# Fitting a minibinder to a DUF4440 domain-containing protein

The surface covered by the binder was built largely from β-strands, bordered by loops and part of a helix. It belonged to a DUF4440 domain-containing protein from Actinomycetes, and the binder was a helical miniprotein of 83 residues.

Target sequence: MIAADRRFFEALLAADRAALDALLAPEFLIVDVAAGDVTGRAEFLQFVSDRIVRFTRIDQFSDEAVVRRFGATAIIVGRTAMEFGLPDGPQVTAASRYTHVFVSSEEDWHLVSAQGTAIAAS

Starting binder: MSEEELFEELQREFLEIADEYIKRIARKLGSAKARLFLILFSVARVNGDPEALLEVLESFLEEYPGEEGYEAIKEGFEYFRNN

All structures and effects here were computed, so a prediction rather than an assay decided each outcome. Every step made several changes to the best binder so far, called the parent, and was judged against it.

## Helix 2 and its neighbours

Step 1 put asparagine in place of Arg35 in the binder's helix 2 and tryptophan in place of Glu55 in helix 3. Predicted binding was about the same, and the parent was kept. Position 35 lost a salt bridge to target Glu43 and a hydrogen bond to target Thr39, while the tryptophan lay against target Gly89 and Pro90. Either both changes mattered little or they offset each other.

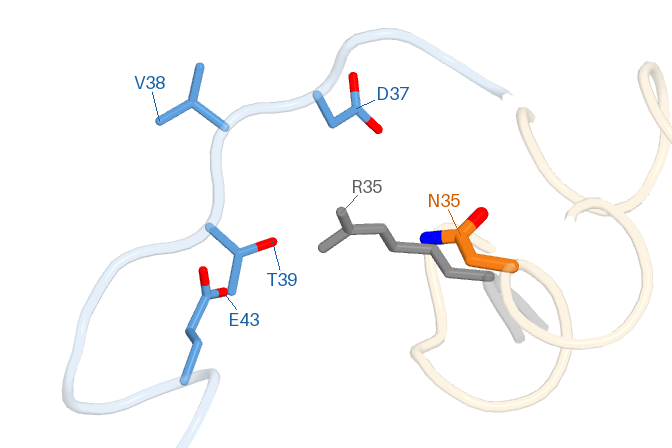
Asparagine in place of Arg35 near target Thr39 and Glu43, with the old side chain gray, the new one orange and target residues blue. In every panel, a dashed line is a polar contact in that particular model; some don't hold up in repeat predictions, and the text doesn't count them.

Step 2 placed tryptophan, isoleucine and leucine in place of Leu40, Val43 and Val46, respectively, all in helix 2. The predicted effect was strongly negative, and the binder could not be positioned reliably. Leu40 had rested on target Phe84, Gly85, Leu86 and Val92, Val43 on target Val92 and Ala94, and Val46 on target Ala120. Three larger side chains may have overfilled this face.

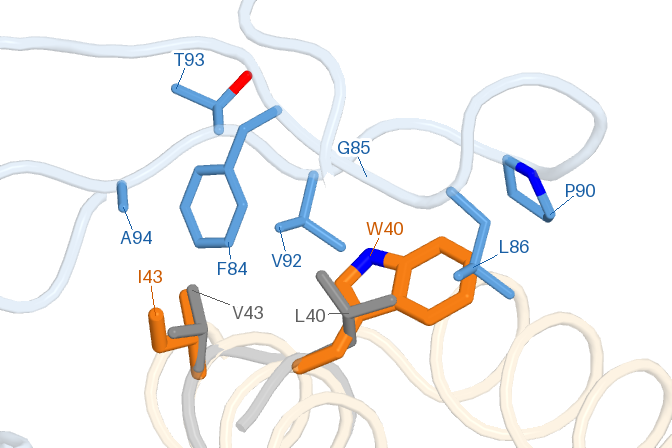
Tryptophan in place of Leu40 and isoleucine in place of Val43, with target Phe84, Leu86 and Val92.

In step 3, isoleucine in place of Leu36 accompanied asparagine in place of Arg35, and predicted binding was weaker. Isoleucine kept the leucine's contacts with target Ile52, Val53 and Leu86 and added target Phe47, while the arginine's polar bonds again disappeared. A β-branched residue may have suited the helix less well, although losing the arginine could also have mattered.

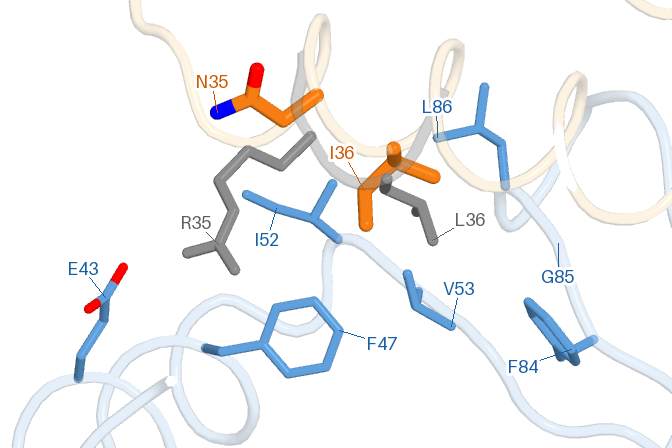
Isoleucine in place of Leu36 and asparagine in place of Arg35, with target Glu43, Phe47 and Ile52.

Step 4 combined isoleucine in place of Leu40 with tyrosines in place of Val56 and Ser59 in helix 3. Its predicted effect was negative. The tyrosines retained contact with target Pro90 and added hydrogen bonds to the target backbone at Leu86, Asp88 and Pro90, but binder positions 33 and 40 left target Leu86. New hydrogen bonds replace bonds to water, so these may have gained little.

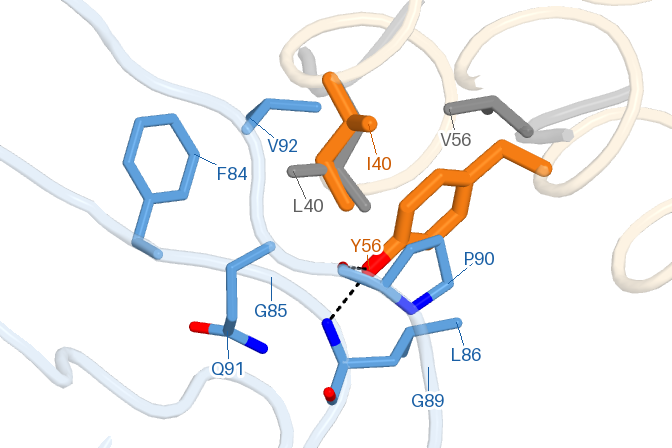
Isoleucine in place of Leu40 and tyrosine in place of Val56, with target Phe84, Leu86 and Pro90.

With phenylalanine in place of Lys33 and aspartate in place of Glu55, step 5 gave much weaker predicted binding. Phenylalanine lay on target Leu86 as lysine had, and position 55 still only grazed target Pro90. Binder Leu40 lost contact with target Leu86, but that had also happened in step 1, so the contacts did not explain the decline.

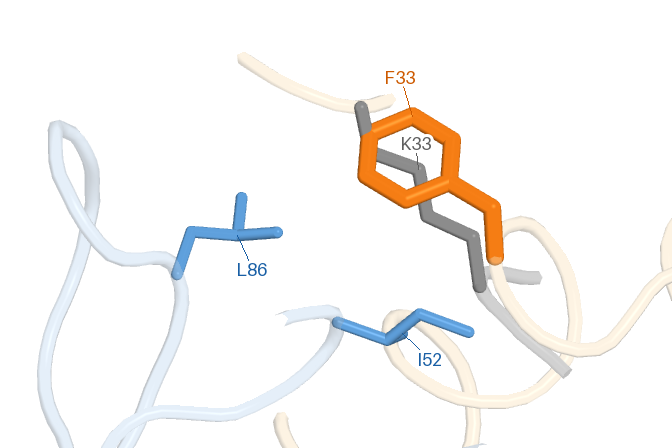
Phenylalanine in place of Lys33, with target Ile52 and Leu86.

## The strand backbone and the nonpolar patch

Step 6 introduced aspartate in place of Phe37 and leucine in place of Asn47, both in helix 2. Predicted binding was far weaker, with no dependable model of the complex. Phe37 had covered target Leu86, and Asn47 had hydrogen-bonded to the backbone of target Thr93. A charge beside a nonpolar surface and the removal of a bonding amide were both plausible costs.

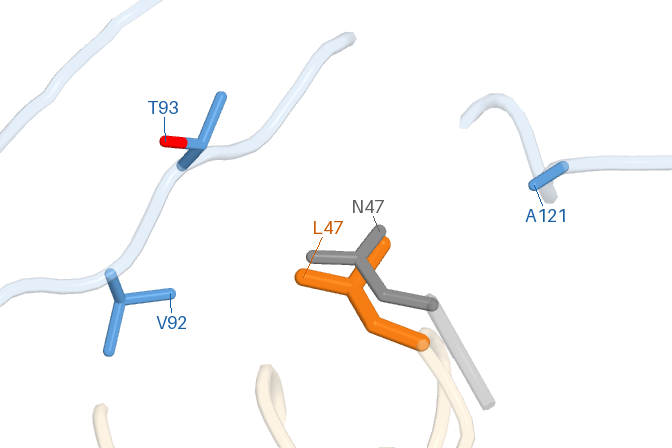
Leucine in place of Asn47, with target Val92, Thr93 and Ala121.

Asparagine in place of Leu36 and aspartate in place of Glu55 made up step 7. The predicted effect was strongly negative, and the binder's placement became uncertain. A polar amide probably suited target Ile52, Val53 and Leu86 poorly. However, Asp55 had also been present in step 5 and could have contributed both times.

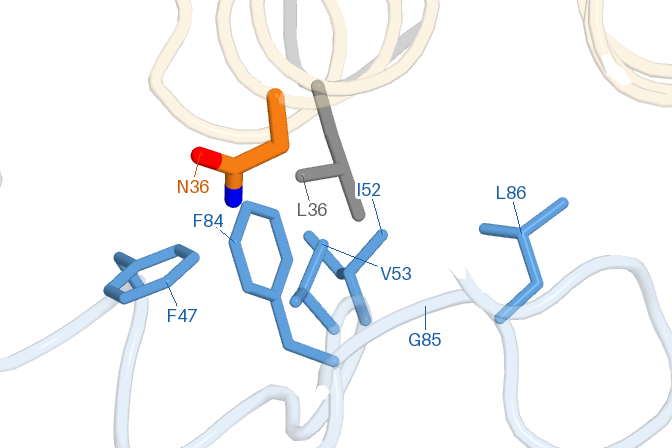
Asparagine in place of Leu36, with target Ile52, Val53 and Leu86.

Step 8 paired leucine in place of Asn47 with threonine in place of Glu55, and predicted binding was much weaker. Leucine could not make the hydrogen bond to target Thr93 and only brushed the surrounding surface, while threonine stayed at the fringe of target Pro90. Together with step 6, this suggested that position 47 needed a side chain able to bond to the target's backbone.

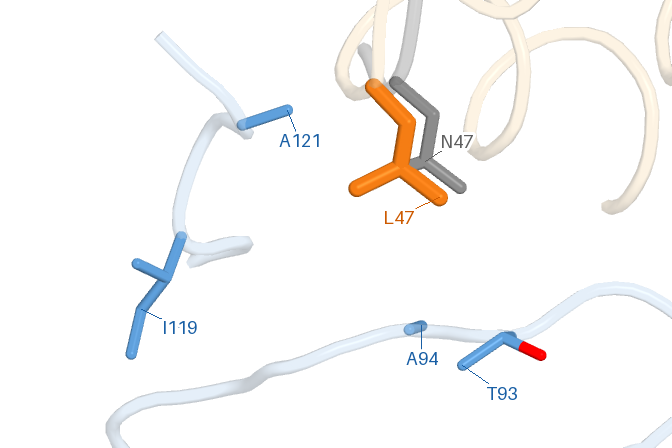
Leucine in place of Asn47, with target Thr93, Ala94, Ile119 and Ala121.

Step 9 put lysine in place of both Arg27 and Leu40, and asparagine in place of Ser42. A large negative effect was predicted, and no reliable binding arrangement emerged. Arg27, in helix 1, had made no lasting contact, and Ser42 had touched target Ala34. Burying a charge on the nonpolar patch beneath Leu40 seemed the likeliest cost.

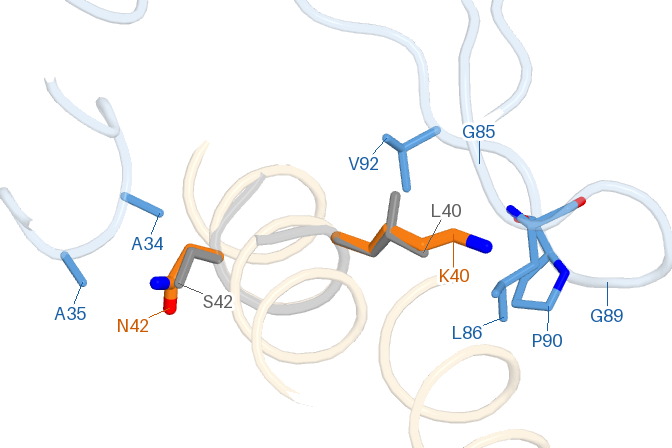
Lysine in place of Leu40 and asparagine in place of Ser42, laid onto the parent's pose beside target Ala34, Leu86 and Val92.

Step 10 used glutamate in place of Ile17, serine in place of Val43 and alanine in place of Val46. The predicted effect was neutral, so the parent remained. Position 17, in helix 1, stayed out of steady contact. Ser43 kept target Val92 but lost target Ala94, and Ala46 exchanged packing on target Ala120 for a main-chain hydrogen bond to target Ala121. This stretch apparently tolerated smaller residues.

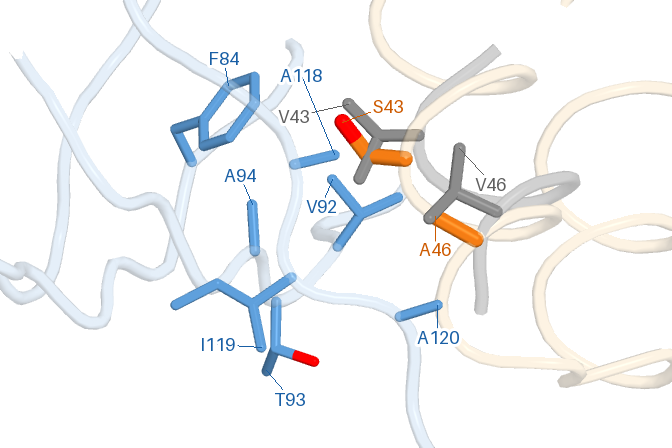
Serine in place of Val43 and alanine in place of Val46, with target Val92, Ala94 and Ala120.

## The ends and centre of helix 2

In step 11, valine stood in place of Ala32, leucine in place of Lys33 and glutamine in place of Asn47. Predicted binding weakened. Valine reached target Ile52 as well as Phe47, and glutamine moved the backbone hydrogen bond from target Thr93 to Ile119. Leu33 scarcely met target Leu86, on which lysine had rested, but no single change could be blamed.

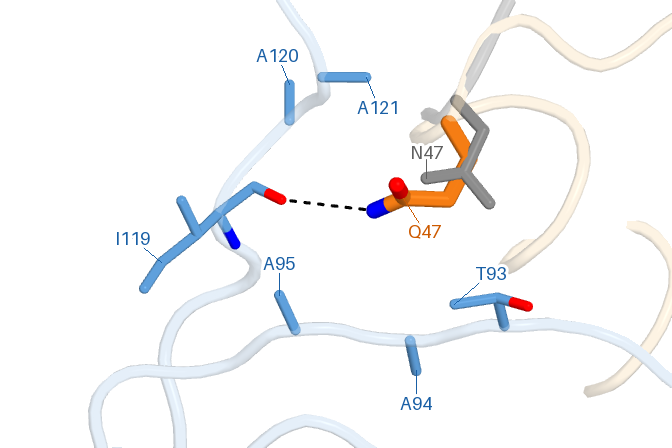
Glutamine in place of Asn47, with target Thr93, Ala95 and Ile119.

Glutamate in place of Leu38 and phenylalanine in place of Leu40 followed in step 12. Predicted binding was far weaker, and the complex could not be modelled with confidence. Leu38 had no regular target partner, though it may have supported the binder's fold. As in step 2, an aromatic ring at position 40 may have been too bulky.

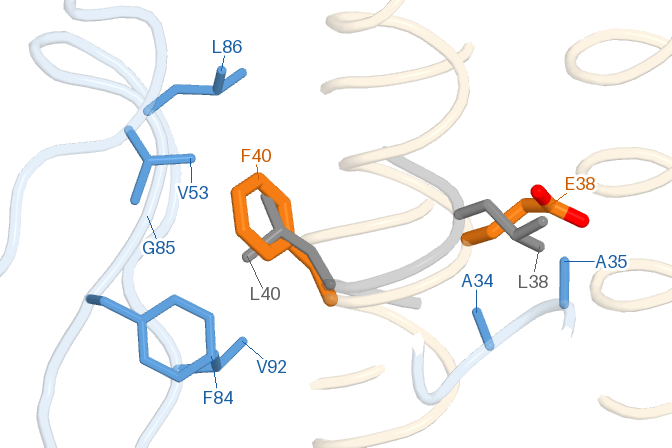
Phenylalanine in place of Leu40 and glutamate in place of Leu38, with target Ala34, Phe84 and Val92.

Step 13 set glutamine in place of both Leu40 and Ser59, with a negative predicted effect. Gln40 hydrogen-bonded to the backbone of target Phe84 and Pro90 but no longer covered target Gly85 and Leu86. Gln59 stayed on target Pro90, which binder Val56 left. Polar bonds seemed a poor substitute for the leucine's nonpolar fit.

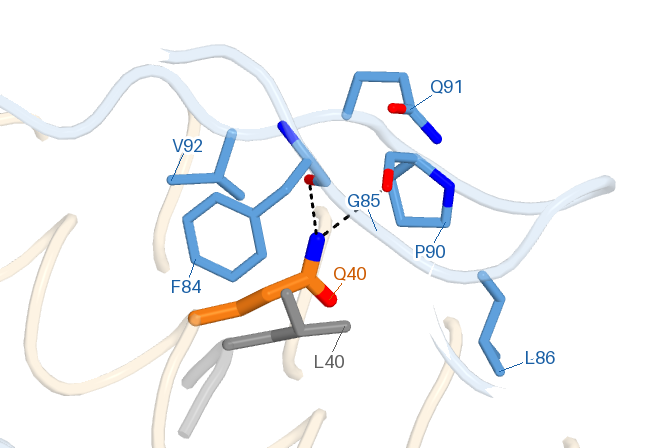
Glutamine in place of Leu40, with target Phe84, Pro90 and Val92.

Step 14 brought lysine in place of Ala32, glutamine in place of Asn47 and asparagine in place of Glu55. The predicted effect was positive, and all three changes passed into a new parent. Lysine kept the contact with target Phe47, added target Ile52 and formed a salt bridge with target Asp50. Its hydrocarbon stem and charged tip appeared well matched to this mixed surface. Binder Arg35 also gained a salt bridge, to target Asp37. Gln47 bonded to target Ile119 as in step 11, and Asn55 hardly touched target Pro90, so lysine was the likeliest contributor, though it was never tested alone.

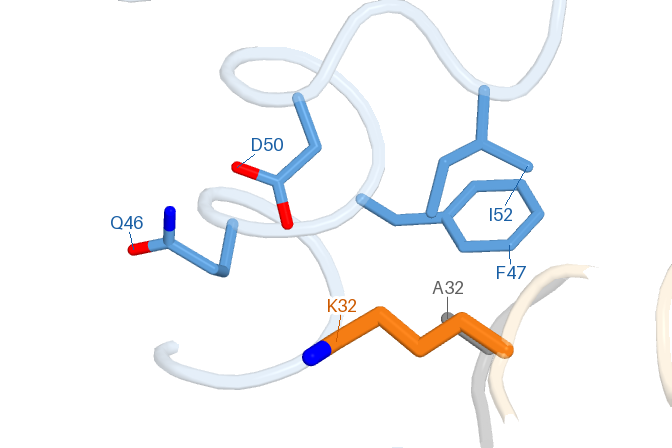
Lysine in place of Ala32, with target Phe47, Asp50 and Ile52.

Tryptophan in place of both Phe37 and Gln47, in step 15, made predicted binding much weaker. No trustworthy placement was found. The parent had used these positions to cover target Leu86 and bond to the backbone of target Ile119, and one or both indole rings may have been too large for those roles.

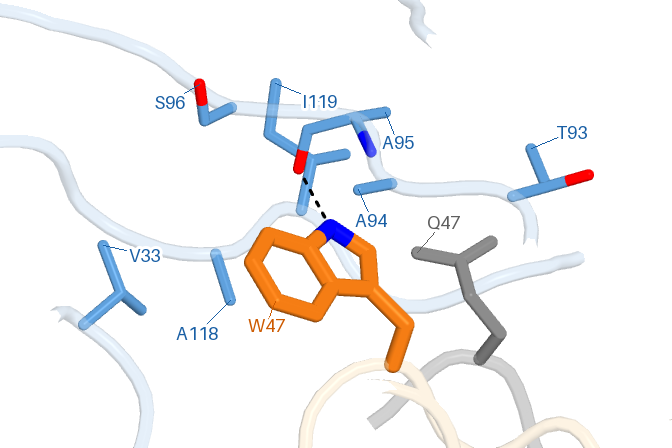
Tryptophan in place of Gln47, with target Ala94, Ala95 and Ile119.

Step 16 put alanine in place of Leu36 and phenylalanine in place of Ile39. Predicted binding was stronger, and this variant became the parent. Alanine largely withdrew from target Ile52, Val53 and Leu86, while position 39 kept target Phe84 and lost target Ala34. Elsewhere, binder Phe37 gained target Pro90 and Leu40 regained target Leu86, although Lys32 left target Phe47, Lys33 left target Leu86 and the bridge to target Asp37 disappeared. Shrinking one side chain and enlarging another a turn away may have let the helix settle more favorably.

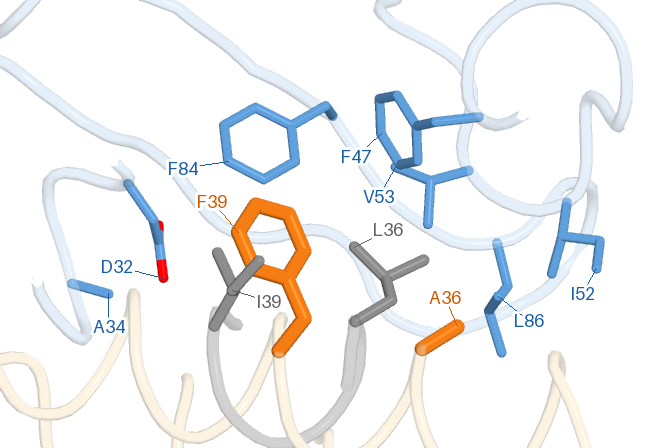
Alanine in place of Leu36 and phenylalanine in place of Ile39, with target Ile52, Val53, Phe84 and Leu86.

## The rim of the interface

Step 17 tried tyrosine in place of Phe37, serine in place of Val43 and histidine in place of Gln47. Predicted binding was essentially unchanged, and none was retained. Tyr37 kept target Leu86 but lost target Pro90, and Ser43 kept target Phe84 but lost target Val92, which binder Ala44 picked up. In this parent, Gln47 had shifted its hydrogen bond to the backbone of target Ala95. Histidine preserved that bond, which may explain why it was tolerated.

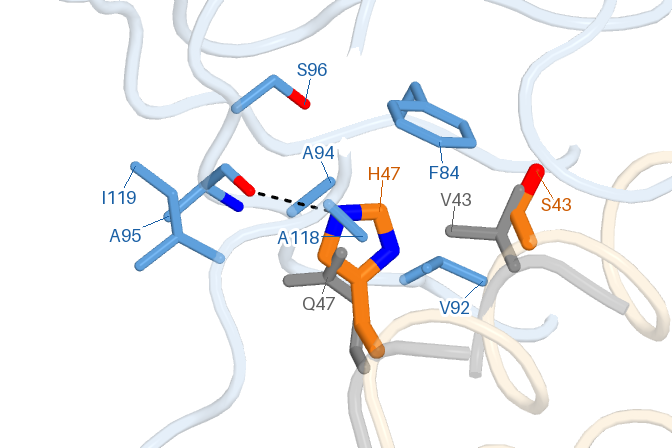
Histidine in place of Gln47 and serine in place of Val43, with target Phe84, Ala94 and Ala95.

For step 18, alanine in place of Ser59 and tyrosine in place of Phe77, the predicted effect was neutral and the parent stood. Alanine met target Pro90 as serine had, suggesting that the hydroxyl was dispensable. Position 77, in helix 4, made no persistent target contact in either form.

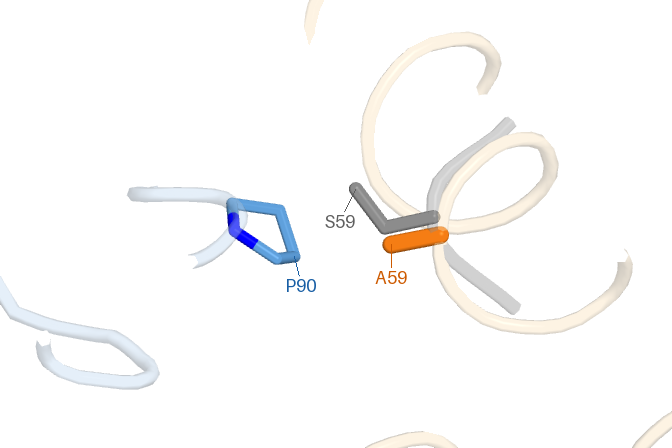
Alanine in place of Ser59, with target Pro90.

Step 19 placed leucine in place of both Ala44 and Val46, and tyrosine in place of Ser59. Predicted binding became far weaker. Each larger residue added packing, against target Val92, Val33 and Gly89, respectively. Yet binder Val43 lost target Val92, and Gln47 traded its hydrogen bonds to target Ala95 and Ala121 for one to target Thr93. The added bulk probably displaced more useful interactions.

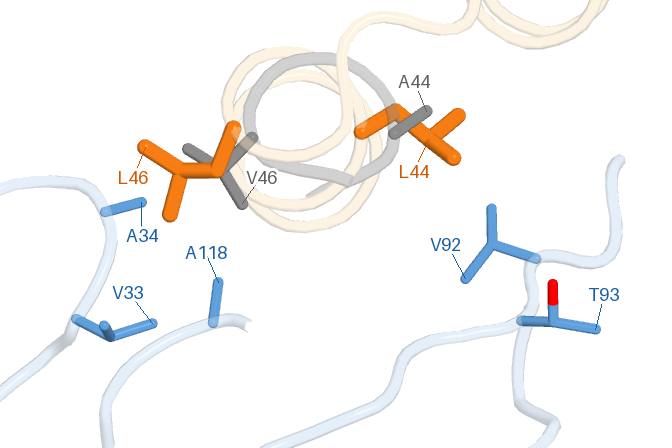
Leucine in place of Val46 and Ala44, with target Val33, Ala34, Val92 and Ala118.

## The interface as a whole

The best design was the one made in step 16. It carried Lys32, Ala36, Phe39, Gln47 and Asn55, its interface was modelled with confidence, and its predicted binding was much stronger than that of the starting binder.

Final binder: MSEEELFEELQREFLEIADEYIKRIARKLGSKKARAFLFLFSVARVQGDPEALLNVLESFLEEYPGEEGYEAIKEGFEYFRNN

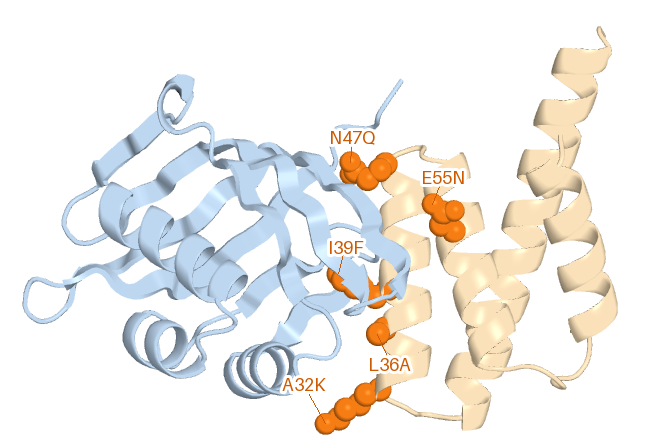
The final complex, with the target pale blue, the binder pale orange and side chains that differ from the start as orange spheres.

The predictions favored a nonpolar centre on helix 2. Leu40 covered target Phe84, Gly85, Leu86 and Val92, supported by binder Phe37, Phe39 and Val43, with a small alanine at position 36 accompanying Phe39. Polar anchors flanked this centre: lysine at position 32 paired with target Asp50, and position 47 favored a moderately sized side chain, such as glutamine or histidine, that could bond to the target's backbone. Compact residues sufficed at the rim, with Val46 on target Ala34 and Ala118, and binder Val56 and Ser59 on target Pro90.

The predictions disfavored every variant that replaced Leu40, as well as those with isoleucine or asparagine at binder position 36, aspartate or tryptophan at 37, leucine or tryptophan at 47, aspartate at 55, a nonpolar residue at 33, or added bulk at 46 or 59. Because changes came in groups, these patterns remained inferences, but they favored matching size and polarity to each site over simply adding contacts.